The target is an SRPBCC domain-containing protein from Mucilaginibacter.

Target sequence: MKIVPIIKQIEIAAPADKVWRALFNNELNRQWLSIFSAGTYAETDWSTGSNVLFVDGANDGIIGHIVTNNPHTEMVIKYDGFIYKGVQDVSSEQAQAYKGSHEVYKLTDKGGSTVLDISAAMGEDYLELMLVAWDEALAKIKSLAEGLN

Starting nanobody, numbered sequentially along the chain: QVQLVESGGGLVQAGGSLTLSCVASGRISSIKVMGWFRQAPGKEREFVAAILVKSNATNYADSVKGRFTISRDDAKNTVYLQMNSLKPEETAVYYCAATENLLLVEPNDKTLYWGQGTQVTVSS

Structure prediction before any mutation:
């Protein structure tokens, strides 16, 4: 299995604190995570060093931990493995190949707008599908952030 | 709770064409991706092609790019695999697969719904 990067950028007409809220507030976060799988939510307190579980309605998902949480600026998550039907897998060849890949969110405040840079990792067999899914997720994040007061 | 039924397999001469169909039924509203895998005798099951249900974006294994086309009919909940310029080494059981989850880096058997498979035999 070959892991390849996904790199995307979007400009959002909202300040960085509102973009951050759209990304990581639990209620808003699950709205755009659902694009990847129905009912997906993050189980975490978002603190640096904490575990994070991204799990869907079937209890399938990914395990990681927070490497960096610089509010309104940068979130970095390091992948550790998978969850399949609620059973964690951090030791298989598939989990080991994924381990150490990062999911990165960088926000650059432009004084009333924000440039969001994302970097994620995906197996090459699903790259084209995942590129489309990330475009949809970024559009949702933009819509959520721009709708906040 | 998701059932996948393949059809369209059979015997074809090398260089020939074949169309596979897969009809999805049951609790299909959460399906994000449908696709095809194949397993040749004595080999591991391998990825062939996938399609994103909402947008119809596609991806193919390098070995089939330009010869195989995946497509979908939303009204019939059916995915198709058009296979052109078939080679003898593409003799395999072809499996329809579906998943509700795009979070995973690479899907495995535990997250996929599988059809029963349809035999494709390419004679020289």
């Amino acid at each position: 299995m070959k892991i390849v990067p996904i790199i995307k950028q979007i400009e959002i007409a909202a300040p960085a604190d509102k973009v951050w809220r759209a990304l990581f507030n639990n209620e808003l976060n699950r709205q755009w995570l659902s694009i990847f799988s129905a009912g997906t939510y993050a189980e975490t307190d978002w603190s640096t060093g904490s575990n994070v579980l991204f799990v869907d309605g079937a209890n399938d998902g990914i395990i990681g931990h927070i490497v960096t949480n610089n509010p309104h600026t940068e979130m970095v998550i390091k992948y550790d493995g998978f969850i399949y039907k609620g059973v964690q897998d951090v030791s298989s060849e598939q989990a080991q190949a994924y381990k150490g890949s990062h999911e990165v969110y960088k926000l650059t405040d432009k004084g009333g707008s924000t440039v969001l840079d994302i970097s994620a990792a995906m197996g090459e067999d699903y790259l084209e599908l995942m590129l489309v899914a990330w475009d949809e997720a970024l559009a949702k994040i933009k819509s959520l952030a721009e709708g906040l007061n | 709770q998701v059932q996948l039924v393949e059809s369209g397999g059979g015997l074809v001469q090398a260089g020939g064409s074949l169309t596979l169909s897969c009809v999805a039924s049951g609790r299909i509203s959460s399906i994000k991706v449908m696709g095809w895998f194949r397993q040749a005798p004595g080999k591991e099951r391998e990825f062939v092609a996938a399609i994103l249900v909402k947008s119809n974006a596609t991806n193919y294994a390098d070995s089939v790019k330009g010869r195989f086309t995946i497509s979908r009919d939303d009204a019939k909940n059916t995915v198709y695999l058009q296979m052109n310029s078939l080679k003898p080494e593409e003799t395999a059981v072809y499996y329809c697969a579906a998943t509700e989850n795009l979070l995973l880096v690479e899907p495995n058997d535990k997250t996929l719904y599988w059809g029963q498979g349809t035999q494709v035999t390419v004679s020289s």

None of these binders has been made or tested; their structures and binding effects are all predictions.

We begin with two swaps in the binder, isoleucine in place of Leu52 in CDR2 and valine in place of Leu104 in CDR3. This design is predicted to bind far worse. Leu52 rests on the target's helical Leu129 and Val132, and Leu104 on its Gly61, Phe82 and Tyr84. Both replacements branch close to the backbone and may fit poorly, but the model finds no reliable binding arrangement, and we cannot separate their effects. The starting design remains the running best.

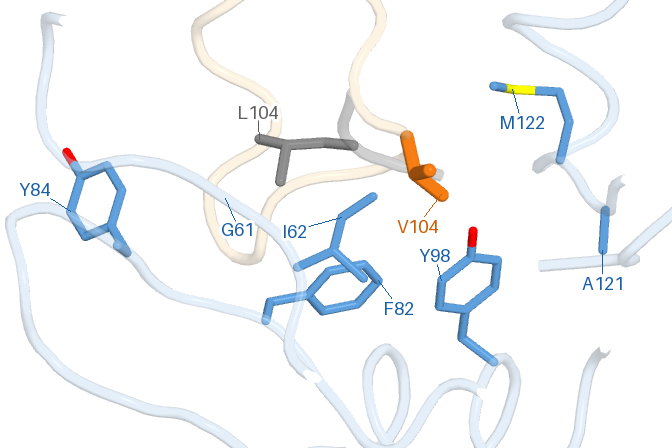
Valine in place of Leu104 near target Gly61, Phe82 and Tyr84, with the old side chain gray, the new one orange and target residues blue. In every panel, a dashed line is a polar contact in that particular model; the text follows the consensus of the predictions, so the two can differ.

Next comes glutamate in place of Asn108, in CDR3. The modelled interaction gets weaker. The asparagine lies against the target's Tyr84 and hydrogen-bonds to it. The glutamate does neither, sitting instead near the target's negatively charged Asp125, and the binder shifts. The lost contact and the repulsion may both contribute in this version of the loop. We keep the asparagine.

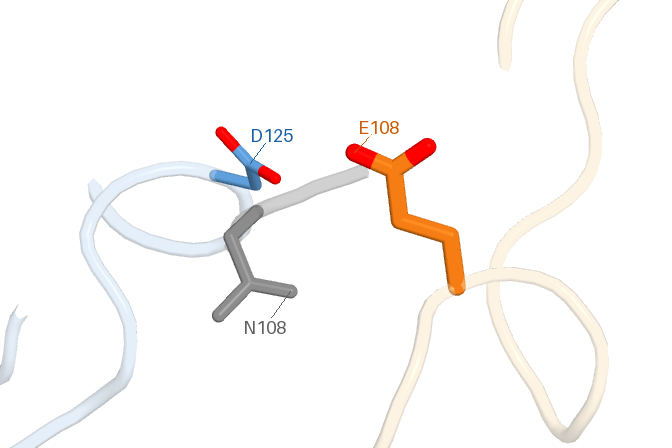
Glutamate in place of Asn108 near target Asp125, with the old binder laid onto the new pose.

Now take leucine in place of Pro107, also in CDR3. The predicted effect is strongly positive. Proline touches the target's Tyr126, whereas leucine reaches its Phe82 and Gln94, and the binder's Phe47 and Val105 take up contact with Tyr126. The binder's Glu100 and Asn101 lose hydrogen bonds, so the new packing apparently outweighs them. Leucine suits an aromatic neighbor, and removing the proline ring may also let the loop settle differently. This becomes the running best.

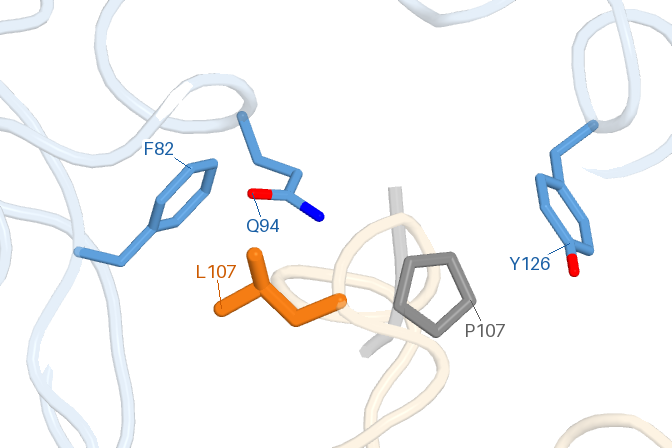
Leucine in place of Pro107, with target Phe82, Gln94 and Tyr126.

With phenylalanine in place of the binder's Glu106, predicted binding is about the same. Both side chains lie against the target's Tyr98 and Met122. The glutamate's hydrogen bond to the backbone of target Gly123 goes, while hydrogen bonds appear elsewhere in CDR3, perhaps balancing the loss. The running best is unchanged.

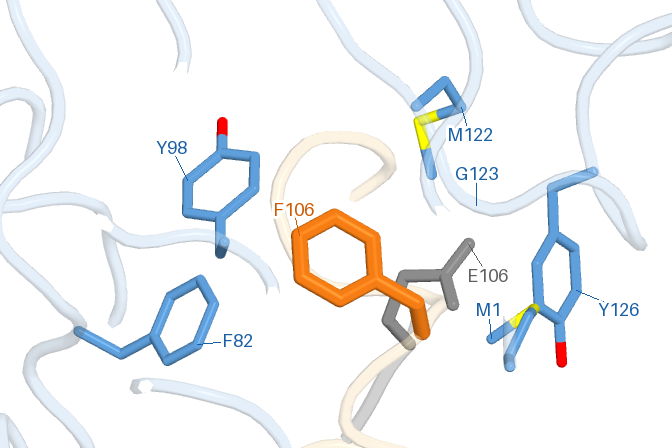
Phenylalanine in place of Glu106, with target Tyr98, Met122 and Gly123.

The next design has leucine in place of Asn59 in CDR2 and isoleucine in place of Thr111 in CDR3. The calculation heavily disfavors it. Asn59 hydrogen-bonds to the target's backbone at Glu124 and Asp125; leucine has no polar group for that job and simply leans on target Glu128 and Leu129. The binder's framework Phe47 also loses target Asp125 and Tyr126. Ile111 touches the target's Tyr84 just as threonine does, which casts suspicion on position 59 without proving it responsible. Neither swap is kept.

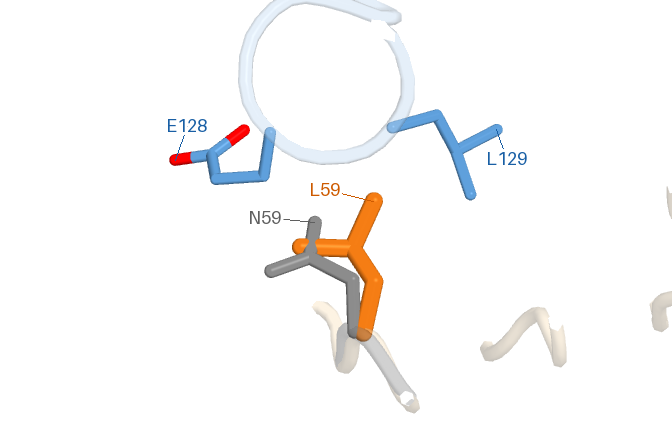
Leucine in place of Asn59 beside target Glu128 and Leu129, with the old binder laid onto the new pose.

Back in CDR3, we have isoleucine in place of Glu106. The modelled interaction is essentially unchanged. Isoleucine keeps the target's Tyr98 and Met122, adds its Met1 and gives up the hydrogen bond to its Gly123. As with phenylalanine, the position seems to need neither that bond nor a charge. Glutamate stays in the running best.

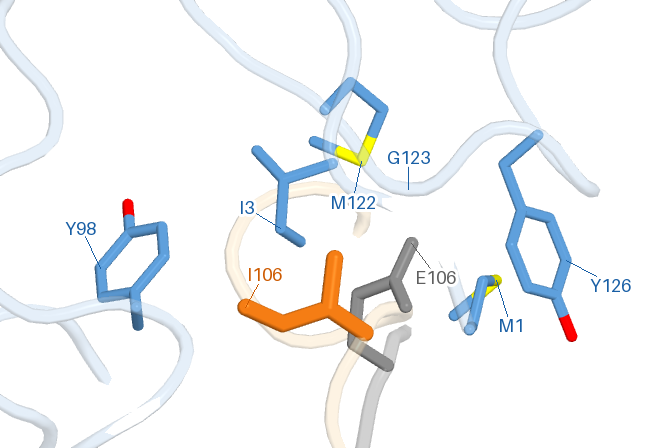
Isoleucine in place of Glu106, with target Met1, Tyr98, Met122 and Gly123.

Now we pair asparagine in place of Lys32, in CDR1, with valine in place of Asn108. The predicted effect is strongly negative. Lysine hydrogen-bonds to the target's backbone at Ser34 and Ile35 and rests on its Ser37. The shorter, neutral asparagine bonds to the backbone of Ile35 and Phe36 instead. Valine sits more firmly on target Tyr126 than Asn108 does, yet the binder's Phe47 loses that tyrosine and its Leu52 leaves target Leu129. Either swap could be behind the rearrangement, and both are dropped.

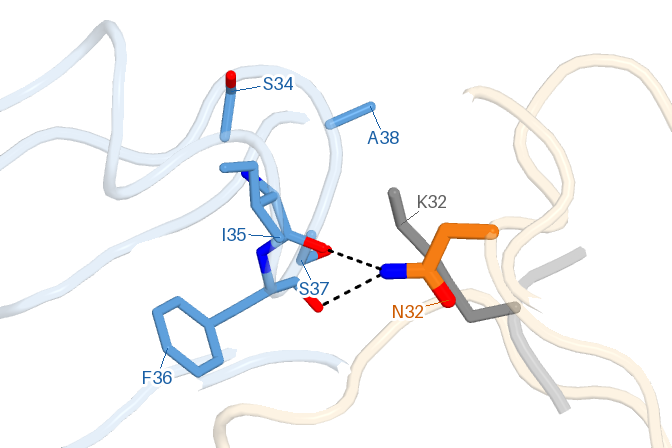
Asparagine in place of Lys32, with target Ser34, Ile35, Phe36 and Ser37.

Valine in place of Asn108 appears again, this time with glutamate in place of Leu102 in CDR3. The design is predicted to bind much worse. Leu102 nestles against the target's Phe36 and Met130 and makes a backbone hydrogen bond with Phe36, while Asn108 only grazes target Tyr126. A charge would plausibly be costly in that oily spot at 102, but there is no trustworthy model of the new complex, and the valine may share the blame. The running best stands.

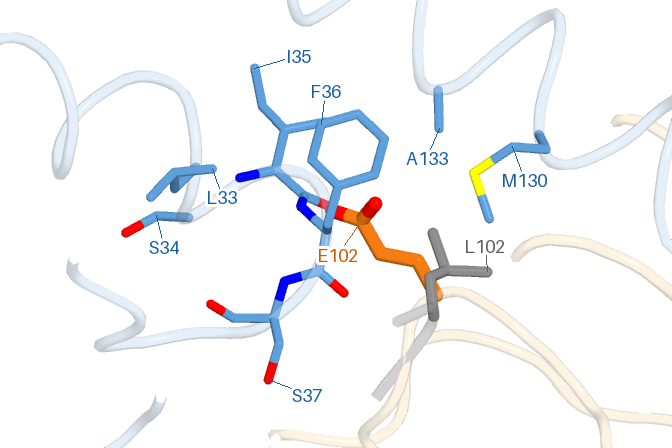
Glutamate in place of Leu102 near target Phe36 and Met130, with the variant laid onto the earlier design's pose.

In CDR2, consider serine in place of Ala50 together with leucine in place of Lys54. The modelled interaction gets much weaker. Serine, like alanine, only brushes the target's Tyr126 and Leu129. Lys54 lies against the target's Glu136, a natural partner for a positive side chain, whereas leucine finds no lasting contact. The binder's Leu52 also comes off target Leu129. Losing the lysine may matter, as may a hydroxyl beside a hydrophobic surface. We carry neither forward.

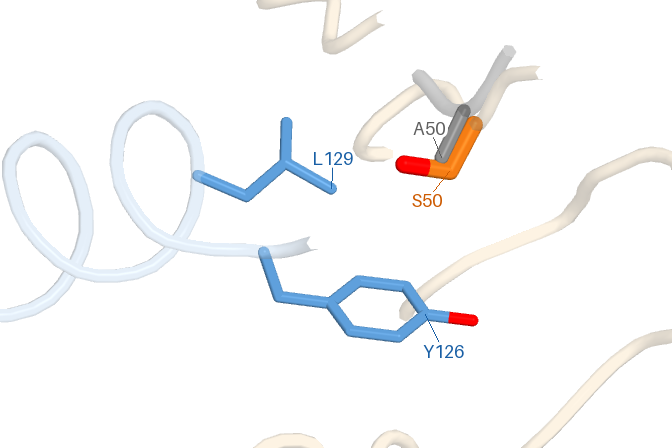
Serine in place of Ala50, with target Tyr126 and Leu129.

Staying in CDR2, we combine isoleucine in place of Leu52 with histidine in place of Asn59. This is strongly disfavored by the calculation. The original residues supply packing on the target's Leu129 and Val132 and hydrogen bonds to its backbone at Glu124 and Asp125. The variant cannot be placed with confidence, so no new contacts can explain the result. Both designs containing Ile52 have behaved this way, though each carries a second swap. The running best is retained.

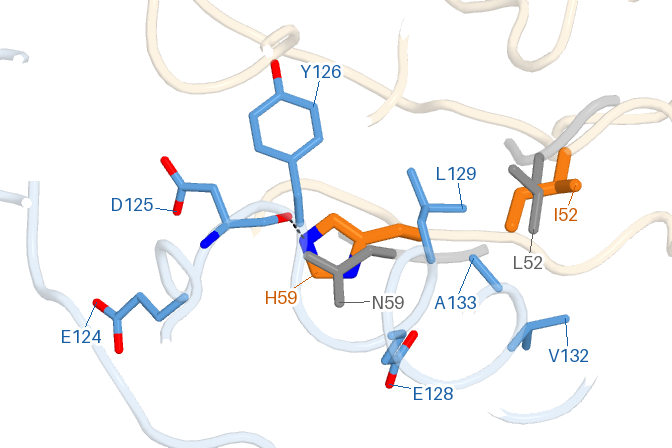
Histidine in place of Asn59 and isoleucine in place of Leu52, with target Glu124, Asp125, Glu128, Leu129 and Val132.

Next are threonine in place of the binder's Lys32 and histidine in place of its Leu102. Predicted binding falls sharply. Threonine makes none of lysine's hydrogen bonds to the target backbone and hardly reaches target Phe36. Histidine only skims the target's Phe36 and Met130, where leucine sits snugly, and the binder moves. Weakening both holds on the region around Phe36 probably accounts for this, in unknown proportions. Both swaps are set aside.

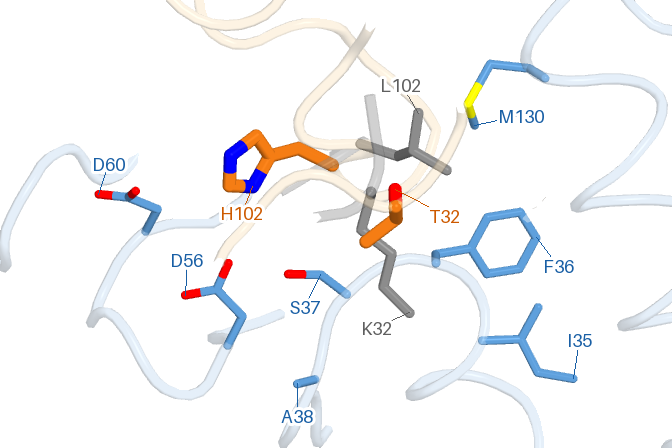
Histidine in place of Leu102 and threonine in place of Lys32, with target Ile35, Phe36, Ser37 and Met130.

Then comes aspartate in place of the binder's Asn59, with glycine in place of its Leu107. The predicted effect is large and negative. Aspartate bonds to the target's backbone at Leu127 and Glu128 instead of Glu124 and Asp125, and brings a negative charge to an already acidic stretch. Glycine gives up target Phe82 and scarcely meets Gln94, undoing the packing that came with leucine. Either could be costly, and the running best does not change.

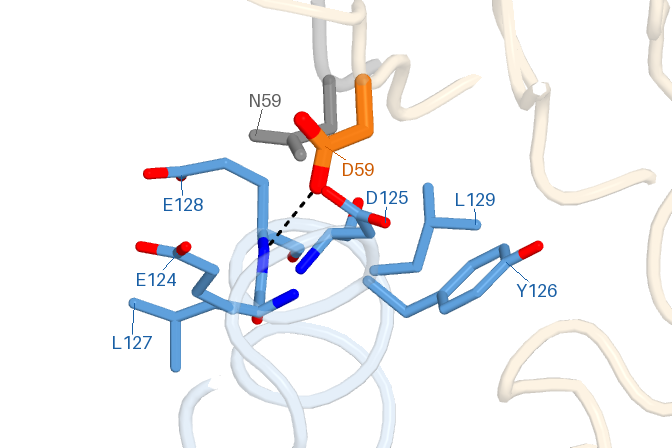
Aspartate in place of Asn59, with target Glu124, Asp125, Leu127 and Glu128.

Now we have arginine in place of the binder's Lys32 and alanine in place of its Val105. This design is predicted to bind better. Arginine keeps a hydrogen bond to the backbone of target Ile35 and adds a salt bridge to target Glu136, its long side chain and broad charged tip serving both. Alanine rests on target Tyr126 as valine does, and the binder's Val33 joins it there. The salt bridge is an appealing explanation, although neither swap is seen alone. Both enter the running best.

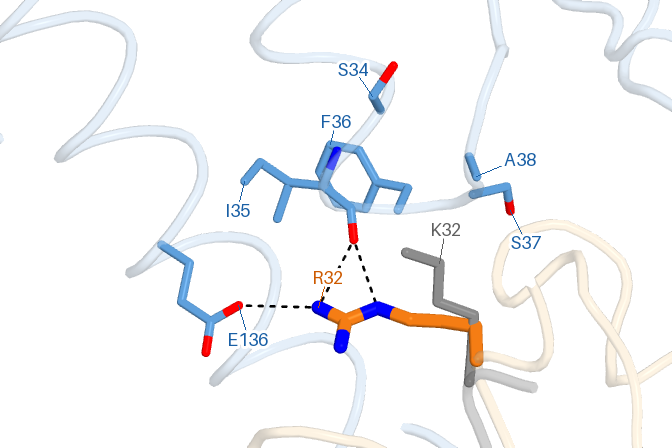
Arginine in place of Lys32, with target Ser34, Ile35, Ser37 and Glu136.

On that background, take threonine in place of Glu106 and glutamate in place of Asn108, both in CDR3. The modelled interaction gets stronger. Threonine retains the target's Met1 and Tyr126, which Glu106 now touches, and adds Met122. Asn108 by this point has no stable partner, whereas Glu108 lies against target Met1 and hydrogen-bonds to target Tyr126, though it is still near the like charge of Asp125.

Earlier, this glutamate alone was disfavored. The difference may be that it now has no Tyr84 contact to sacrifice, and that the swap at 106 keeps the loop's net charge constant. We cannot divide the credit, and the pair becomes part of the running best.

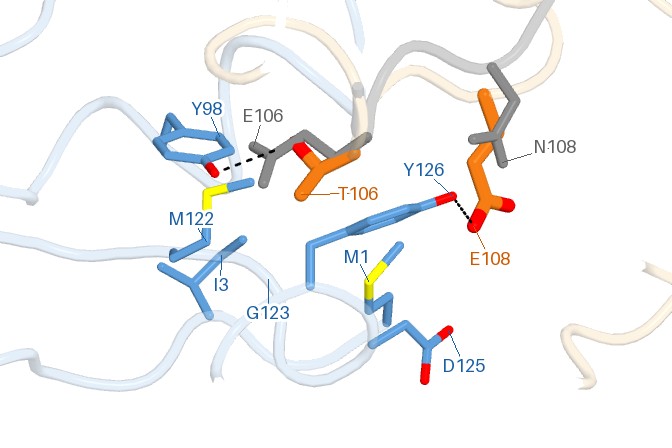
Threonine in place of Glu106 and glutamate in place of Asn108, with target Met1, Met122, Asp125 and Tyr126.

Tyrosine in place of Thr58, in CDR2, leaves predicted binding about where it was. Either side chain makes only glancing contact with the target's Glu128 and Leu129, so the larger ring appears to find little to use. Threonine stays.

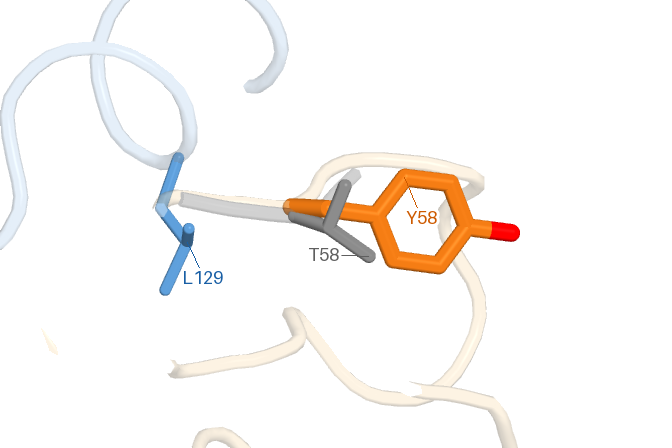
Tyrosine in place of Thr58, with target Leu129.

With tyrosine in place of the binder's Leu52, the predicted effect is strongly negative. Leucine sits on the target's Leu129. Tyrosine instead reaches its Ile35, Val132, Ala133 and Glu136 and bonds to the Ile35 backbone. The binder shifts, and its Arg32 loses the hydrogen bonds to target Ile35 and Phe36 and the salt bridge to Glu136. The ring seems to make its contacts at the arginine's expense, and we keep leucine.

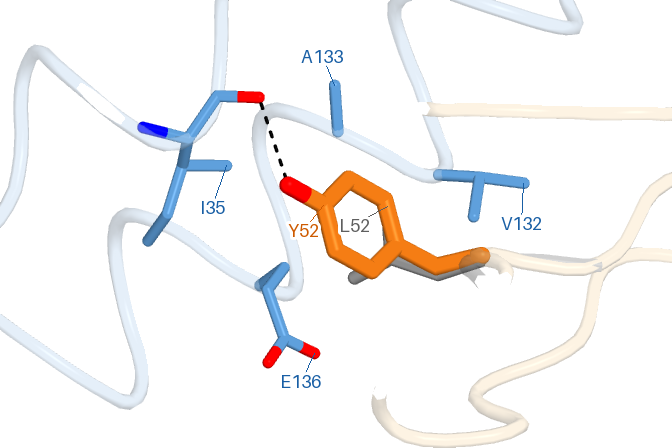
Tyrosine in place of Leu52 with target Ile35, Val132, Ala133 and Glu136, the old binder laid onto the new pose.

Next we take arginine in place of the binder's Leu52 and glycine in place of its Leu102. The calculation disfavors this by a wide margin. Arg52 leaves target Leu129 for much the same surface as tyrosine and forms a salt bridge with target Glu136, while the binder's Arg32 loses its own and the binder moves. Gly102 makes a backbone hydrogen bond with target Phe36 but has no side chain to cover Met130. The two arginines may be competing, and the lost packing may add to the cost. The running best holds.

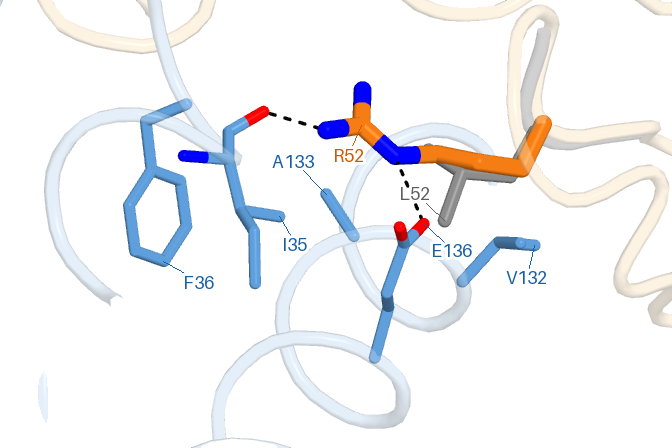
Arginine in place of Leu52 with target Ile35, Val132, Ala133 and Glu136, the old binder laid onto the new pose.

Methionine in place of the binder's Leu52 makes the modelled interaction much weaker. Though hydrophobic and similar in size, it settles on the target's Val132 and Ala133 instead of Leu129. The binder's Ala50 also loses Leu129, and Arg32 again loses its salt bridge to target Glu136. Taken with the other replacements here, this suggests that leucine's particular shape matters. The swap is not kept.

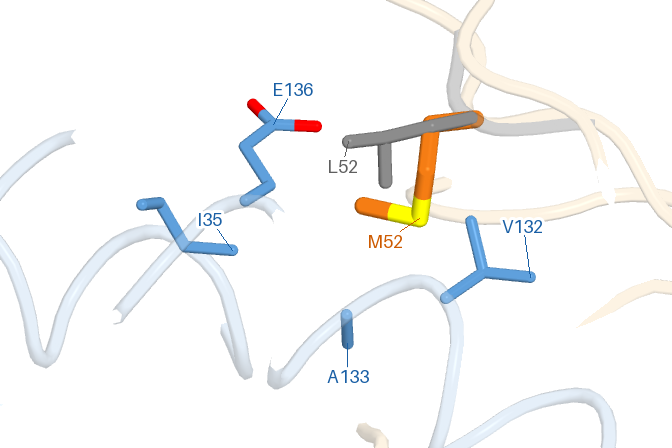
Methionine in place of Leu52 with target Val132 and Ala133, the old binder laid onto the new pose.

The best design overall therefore carries Arg32, Ala105, Thr106, Leu107 and Glu108. It is predicted to bind far better than the starting nanobody, and its interface is modelled with confidence.

Final sequence: QVQLVESGGGLVQAGGSLTLSCVASGRISSIRVMGWFRQAPGKEREFVAAILVKSNATNYADSVKGRFTISRDDAKNTVYLQMNSLKPEETAVYYCAATENLLLATLEDKTLYWGQGTQVTVSS

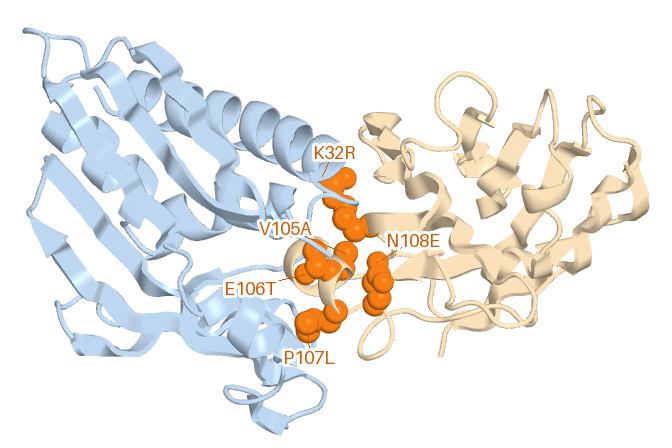
The whole final complex, with the target pale blue, the binder pale orange and side chains that differ from the start as orange spheres.

So what does this target want? The predictions favor hydrophobic cover for its Tyr126 and Leu129, supplied by the binder's Val33, Phe47, Ala50, Leu52 and Ala105, with leucine specifically at 52. They most clearly reward leucine at binder position 107, against target Phe82 and Gln94. On evidence from paired swaps, they also favor keeping binder Leu102 on target Met130 and Leu104 on Phe82, a neutral asparagine at 59 for the backbone at Asp125, and a long positive side chain at 32, where arginine links the Ile35 backbone to Glu136.

Binder positions 58 and 106 look tolerant, and glutamate at 108 is favored only in the remodelled loop alongside Thr106. The calculations argue against larger or differently shaped residues at 52 and, less directly, against short side chains at 32, polar ones at 102, glycine at 102 or 107, and replacing Asn59 or the Ala50 and Lys54 pair. Above all, they disfavor new contacts that pull the binder off the target's Leu129 or displace Arg32 from the target's Glu136.